Client: The target is the bifunctional 3-phenylpropionate/cinnamic acid dioxygenase ferredoxin subunit.

Target sequence: MTTANGFVRVCALSELEQDTPKRVEVGQTPISIVRTEGEVYAINDICSHANVSLSEGEVEGCQIECWLHGSSFDLRTGKPSGLPATQPVPVYPVKIEGDDVLVSVTQES

Starting antibody Fv, with heavy (HC) and light (LC) chains each numbered sequentially: VH: QITLKESGPTLVKPTQTLTLTCTVSGFSLSKSKIHWIRQPPGKALEWLGVIKKLGKTLYNAAFMSRLTITKDNSKNQVVLTMNNMDPVDTATYYCARLWYGDTLDMYWGQGTLVTVSS VL: DIQMTQSPSSLSASVGDRVTITCKASQDIGDHLAWYQQKPGKAPKLLIYDATSLYTGVPDRFSGSGYGTDFTFTISSLQPEDIATYFCQQKYSGPLTFGQGTKLEIK

Structure prediction before any mutation:
Amino acid sequence: MTTANGFVRVCALSELEQDTPKRVEVGQTPISIVRTEGEVYAINDICSHANVSLSEGEVEGCQIECWLHGSSFDLRTGKPSGLPATQPVPVYPVKIEGDDVLVSVTQES
Amino acid sequence: QITLKESGPTLVKPTQTLTLTCTVSGFSLSKSKIHWIRQPPGKALEWLGVIKKLGKTLYNAAFMSRLTITKDNSKNQVVLTMNNMDPVDTATYYCARLWYGDTLDMYWGQGTLVTVSS
Amino acid sequence: DIQMTQSPSSLSASVGDRVTITCKASQDIGDHLAWYQQKPGKAPKLLIYDATSLYTGVPDRFSGSGYGTDFTFTISSLQPEDIATYFCQQKYSGPLTFGQGTKLEIK
């Protein structure tokens, strides 16, 4: 279901466990949805260093870590905070409307 | 000195459960991802799975129905359990640390040969 | 899963020879390829990472090249201590997968 400004409902807020990434897709864009420390973030699911799903990684603080090479990314900005990744991963705006989590892939935060 | 060492039985009968222990020294297990990798005699290495820093695991789909990896940070131990062993599971089993934090700093255990036969 | 195919499966060469081993990935893996040396009864040792980068402490007679699907490993002048099996490994996508190895012997 698509709302104004290209927001798409991707999951229920109630189904998000803290620090447990949920992989969703908006069109052909894979997205890792992360609920941590009272906030919900949306980051592209593909590590910028290799073809590895960030949803298979670990969340600690406001960081998500790739399991294969040890690359970590800030969930707020997508910027790498640890090598070997040197390029950011796209992050996307999130809206919460009741129990609905909505994400826009046409806008990047 | 950084070390990893595999220990456990060297002979297992078909259908039995294999339990191997990787004991680490010289680094913090709580800050490490530990992989299990095996090598059948004369064949390619096979990746089995990884236990991550916070204790979550990822398994190779080919083995995930019979594979469990756990760890105890206070004992510096990572434990591999593989159910329903078969003669084709005969291999040298390694534990390895491929990365430490964000640094490529690779260490393998010496490996332990596990033979599965009657 | 990404399959890694090495060629040749075995190779015999003389001290001082240039040795070349190839590795093919079943799909594009960029530069995410490693080369390992394994001596009998020992764990693998990393030689080359990211297709071309020499790991710490590795002699510069070892080199790697390639990108995408086709990769080459070279020993510029074979030494007696280079008797081993050599493997490629992709680090692009899980599960990690390895080539079947090339056994290198001295004539």

Consultant: The structures and binding outcomes here are all predictions, with no measurements behind them.

Client: The first step is HC L58F/LC Y92I. HC L58 rests against target E56 and W67, and LC Y92 against target A50 and N51. Could this pair boost binding?

Consultant: No, predicted binding falls, so the starting design remains our reference, the best so far. Both new residues keep the same partners, so the contacts explain neither the loss nor which replacement causes it.

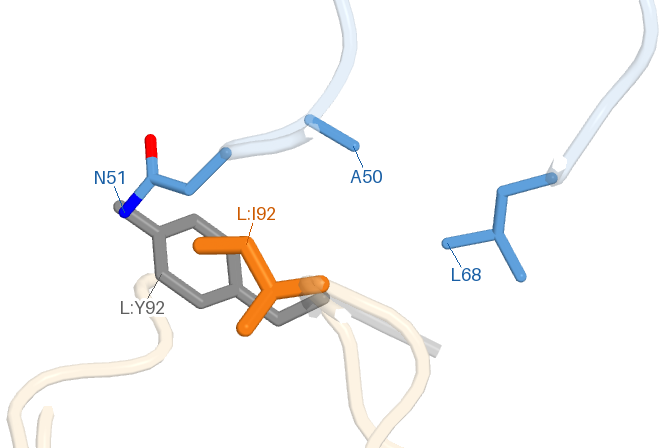
LC Y92I beside target A50 and N51, with the old side chain gray, the new one orange and target residues blue. The close-ups each come from a single predicted structure, whose polar contacts are dashed; the discussion ignores those that don't recur across predictions.

Client: LC K91 touches target H69 and hydrogen-bonds to it through its own backbone. What consequence does LC K91L have?

Consultant: Predicted binding becomes stronger, and this is the new reference. Leucine keeps the backbone bond and settles against target L68. A nonpolar side chain probably suits that neighbor better than a charge that is costly to bury.

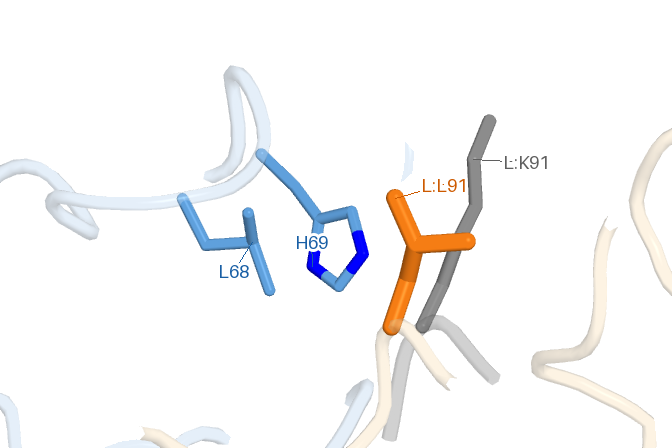
LC K91L beside target L68 and H69.

Client: HC D102 touches target L83, while LC G30 has no lasting contact. Which way does binding move with HC D102N/LC G30R?

Consultant: Upward in the predictions, so both join the reference. The asparagine touches target G70 and L83 and hydrogen-bonds to the L83 backbone. The arginine bonds to the backbone of target S48 and H49. Removing a charge beside a leucine may help, but this step cannot separate the two replacements.

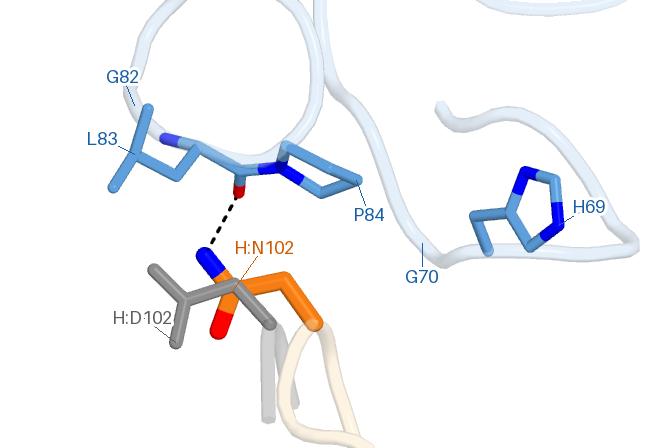
HC D102N near target G70, L83 and P84.

Client: HC W99 lies against target L68 and H69. Is HC W99V beneficial, detrimental or neutral?

Consultant: Neutral, as modelled, and the reference stays. Valine makes no stable contact and HC N102 loses its hold, but HC Y100 now meets target H69 and P84, which may compensate.

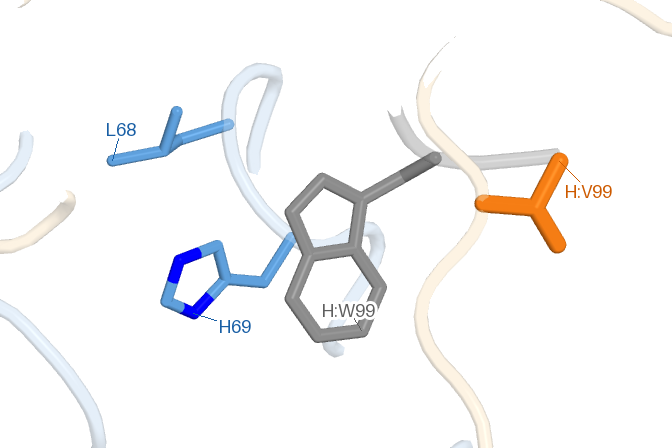
HC W99V with target L68 and H69.

Client: HC L54 meets target E58 through packing and a backbone hydrogen bond. Could HC L54Y boost binding?

Consultant: No, predicted binding stays level, so leucine remains. Tyrosine keeps those contacts, and also touches and hydrogen-bonds to target E60. That bond may simply replace one with water.

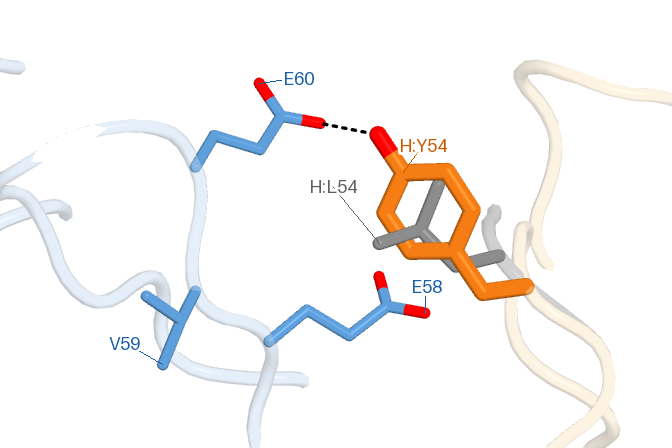
HC L54Y beside target E58 and E60.

Client: LC L96 sits against target W67 and L68. What does LC L96W do to binding?

Consultant: Computed binding becomes much weaker, and the reference holds. Tryptophan touches target L68 but not W67, and HC W99 loses target L68 and H69. The large ring probably crowds this hydrophobic patch.

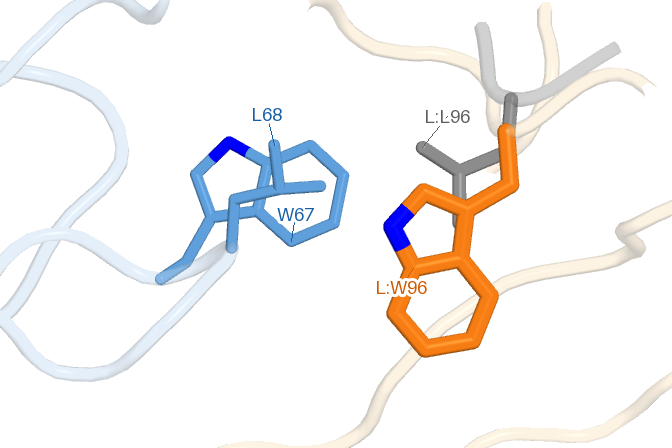
LC L96W beside target W67 and L68.

Client: HC K33 forms a salt bridge with target E65 and leans on W67. In which direction does HC K33W take binding?

Consultant: Sharply downward in the predictions, so lysine stays. Tryptophan still touches target W67 but cannot form the salt bridge, and contacts slip in both antibody chains. Lost charge and added bulk may both contribute.

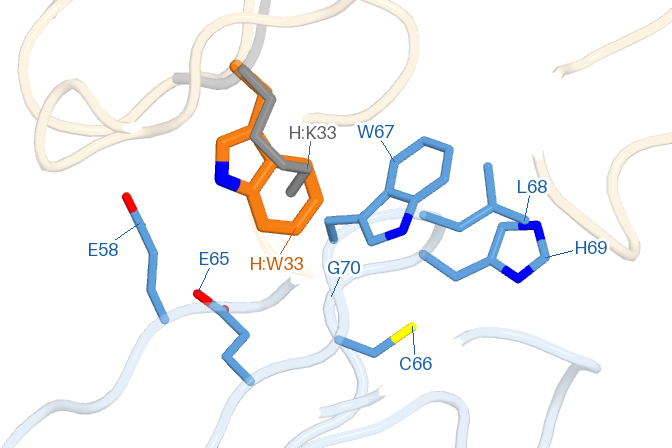
HC K33W near target E65 and W67.

Client: LC G94 only grazes target N51 and W67. Which label fits LC G94R: beneficial, detrimental or neutral?

Consultant: Neutral by prediction, so it is not kept. Arginine gains a salt bridge with target E56 and lies against W67. However, LC L96 loses target W67 and LC S93 loses its bond to the target N51 backbone, perhaps cancelling the gain.

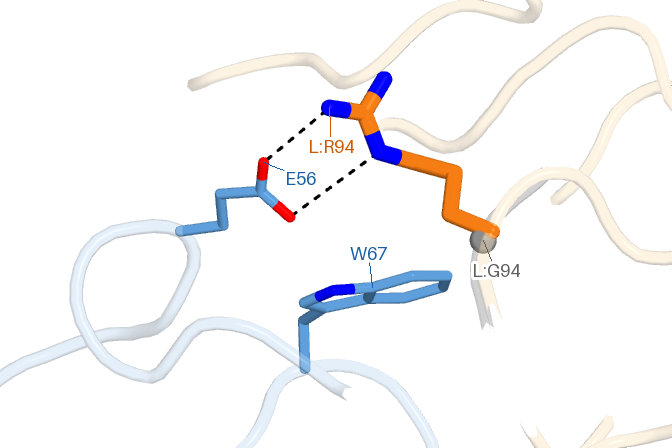
LC G94R with target E56 and W67.

Client: LC S93 hydrogen-bonds to both the backbone and side chain of target N51. Could LC S93Q strengthen binding?

Consultant: No, binding is expected to stay level, and serine remains. Glutamine keeps a bond to target N51 and trades the backbone bond for packing, apparently an even exchange.

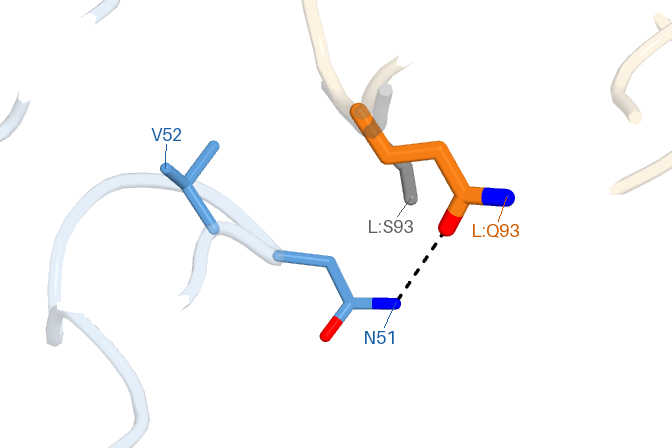
LC S93Q beside target N51 and V52.

Client: HC K52 bonds to the backbone of target E56 and touches E58 and W67. What follows from HC K52L?

Consultant: Modelled binding becomes stronger, making this the reference. Leucine fits against target G57, E58 and W67. Nearby, the HC G55 backbone bonds to target E58, and HC K56 to the target S55 backbone. Despite the acidic surroundings, nonpolar packing here seems to seat the loop better.

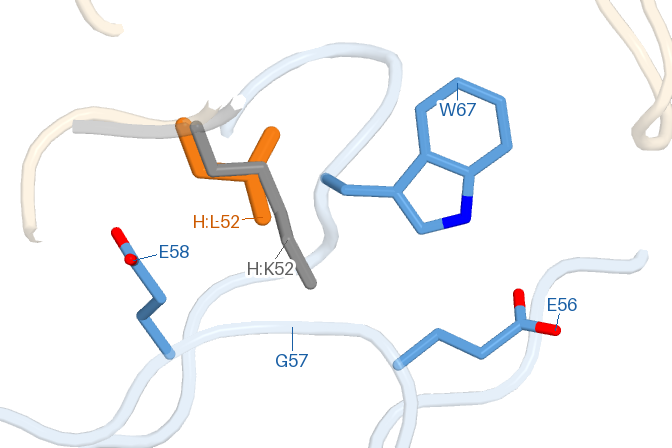
HC K52L among target E56, G57, E58 and W67.

Client: HC V50 touches target W67, and LC S93 bonds to the target N51 backbone. Which way does HC V50Y/LC S93L shift binding?

Consultant: Steeply downward, as computed, so neither is kept. Tyrosine still meets target W67, while leucine touches N51 without a hydrogen bond. Crowding at W67 or the loss of a polar partner for N51 could be responsible, but neither is isolated.

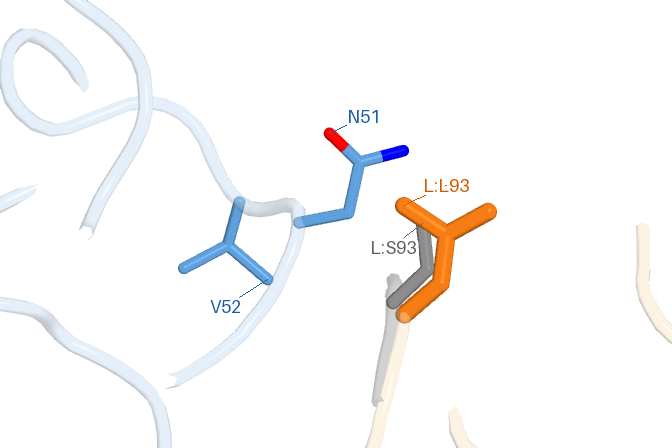
LC S93L beside target N51 and V52.

Client: HC L58 contacts target E56 and W67, and LC R30 bonds to the backbone of target S48 and H49. How would you label HC L58N/LC R30H?

Consultant: Neutral in the predictions, leaving the reference as it is. Asparagine keeps target W67 and bonds to the E56 backbone, while histidine finds no lasting partner. The effects may offset each other, or both may be small.

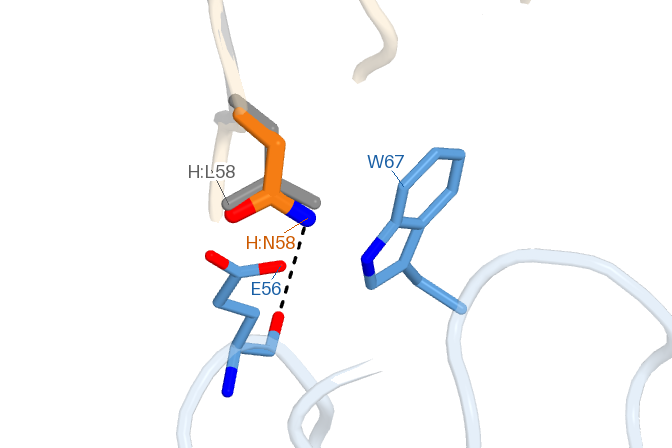
HC L58N beside target E56 and W67.

Client: HC L54 now touches target E58 and E60, and the LC L91 backbone bonds to target H69. Could HC L54Y/LC L91K boost binding?

Consultant: No, predicted binding drops, and the reference stands. Tyrosine again bonds to target E60, and lysine again lies against H69. Lysine is the likelier cause, since the tyrosine alone is neutral earlier and LC L91K undoes a favorable replacement.

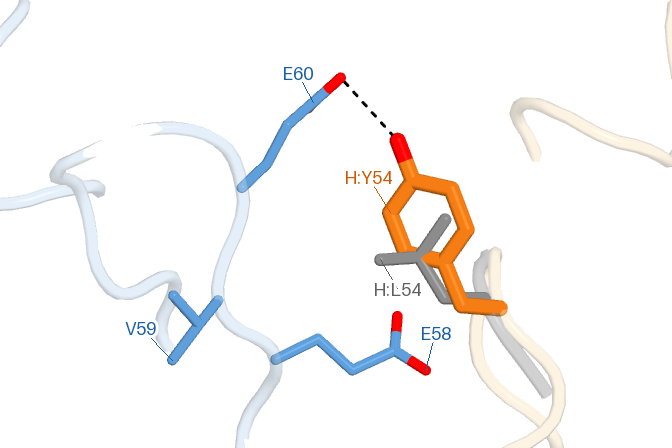
HC L54Y with target E58, V59 and E60.

Client: In the current reference, HC W99 touches only target H69. What consequence does HC W99V have here?

Consultant: Essentially none is predicted, so tryptophan stays. Valine again makes no stable contact and HC N102 lets go, while HC Y100 reaches target H49. This loop seems able to rearrange at little cost.

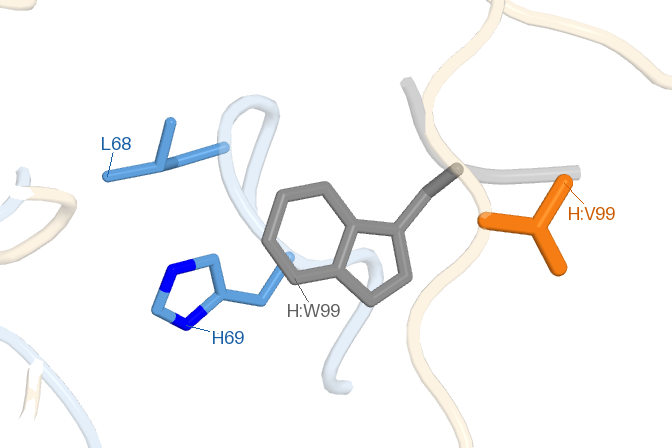
HC W99V near target L68 and H69.

Client: LC R30 bonds to the backbone of target S48 and H49. Does LC R30N move binding up or down?

Consultant: Neither, as modelled, and arginine remains. Asparagine has no steady contact, so the arginine's bonds appear dispensable. That hints that HC D102N matters more in their shared step, though it is never tried alone.

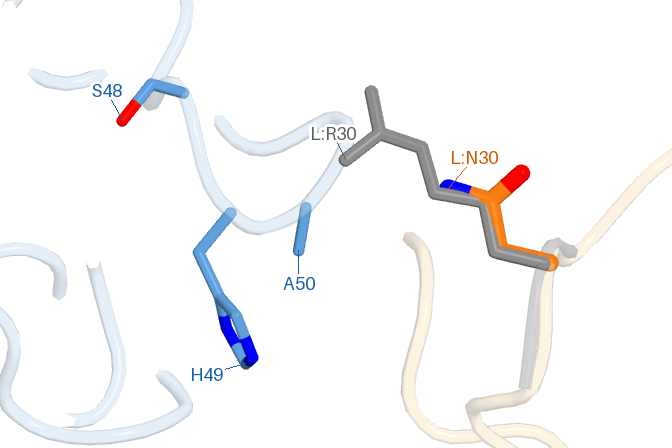
LC R30N near target S48, H49 and A50.

Client: Which design is best overall?

Consultant: The one carrying HC K52L/D102N and LC G30R/K91L, which is predicted to bind far better than the start, with a confidently modelled interface.

Its sequence: VH: QITLKESGPTLVKPTQTLTLTCTVSGFSLSKSKIHWIRQPPGKALEWLGVILKLGKTLYNAAFMSRLTITKDNSKNQVVLTMNNMDPVDTATYYCARLWYGNTLDMYWGQGTLVTVSS VL: DIQMTQSPSSLSASVGDRVTITCKASQDIRDHLAWYQQKPGKAPKLLIYDATSLYTGVPDRFSGSGYGTDFTFTISSLQPEDIATYFCQQLYSGPLTFGQGTKLEIK

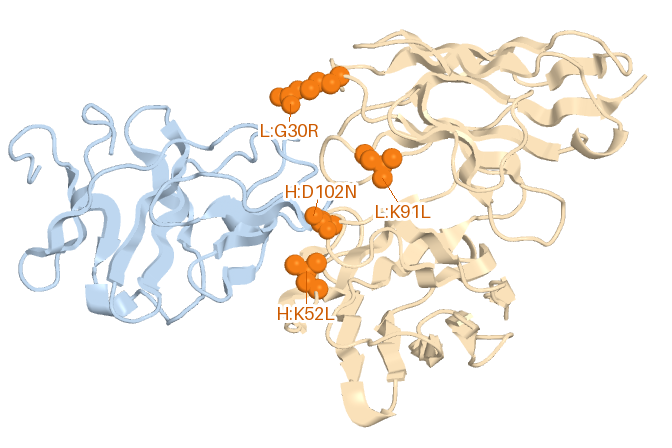
The whole final complex, with the target pale blue, the binder pale orange and side chains that differ from the start as orange spheres.

Client: What does this target want from a binder?

Consultant: The predictions favor moderately sized nonpolar side chains around target W67 and L68: valine at HC 50 and leucine at HC 52, LC 91 and LC 96, alongside the framework's HC W47. Polar contacts surround that patch. The backbone of HC 53 to 56 bonds to target E58, HC K53 pairs with target E65, and LC H32, Y92 and S93 hold target H49 to N51. Lysine is favored over tryptophan at HC 33, and asparagine possibly over aspartate at HC 102.

HC 54, HC 99, LC 30 and LC 94 tolerate the single replacements tried, as LC 93 does glutamine, so an extra contact need not improve predicted binding. The predictions argue against tryptophan at HC 33 or LC 96 and lysine at HC 52 or LC 91. They also disfavor HC L58F/LC Y92I and especially HC V50Y/LC S93L, each judged only as a pair.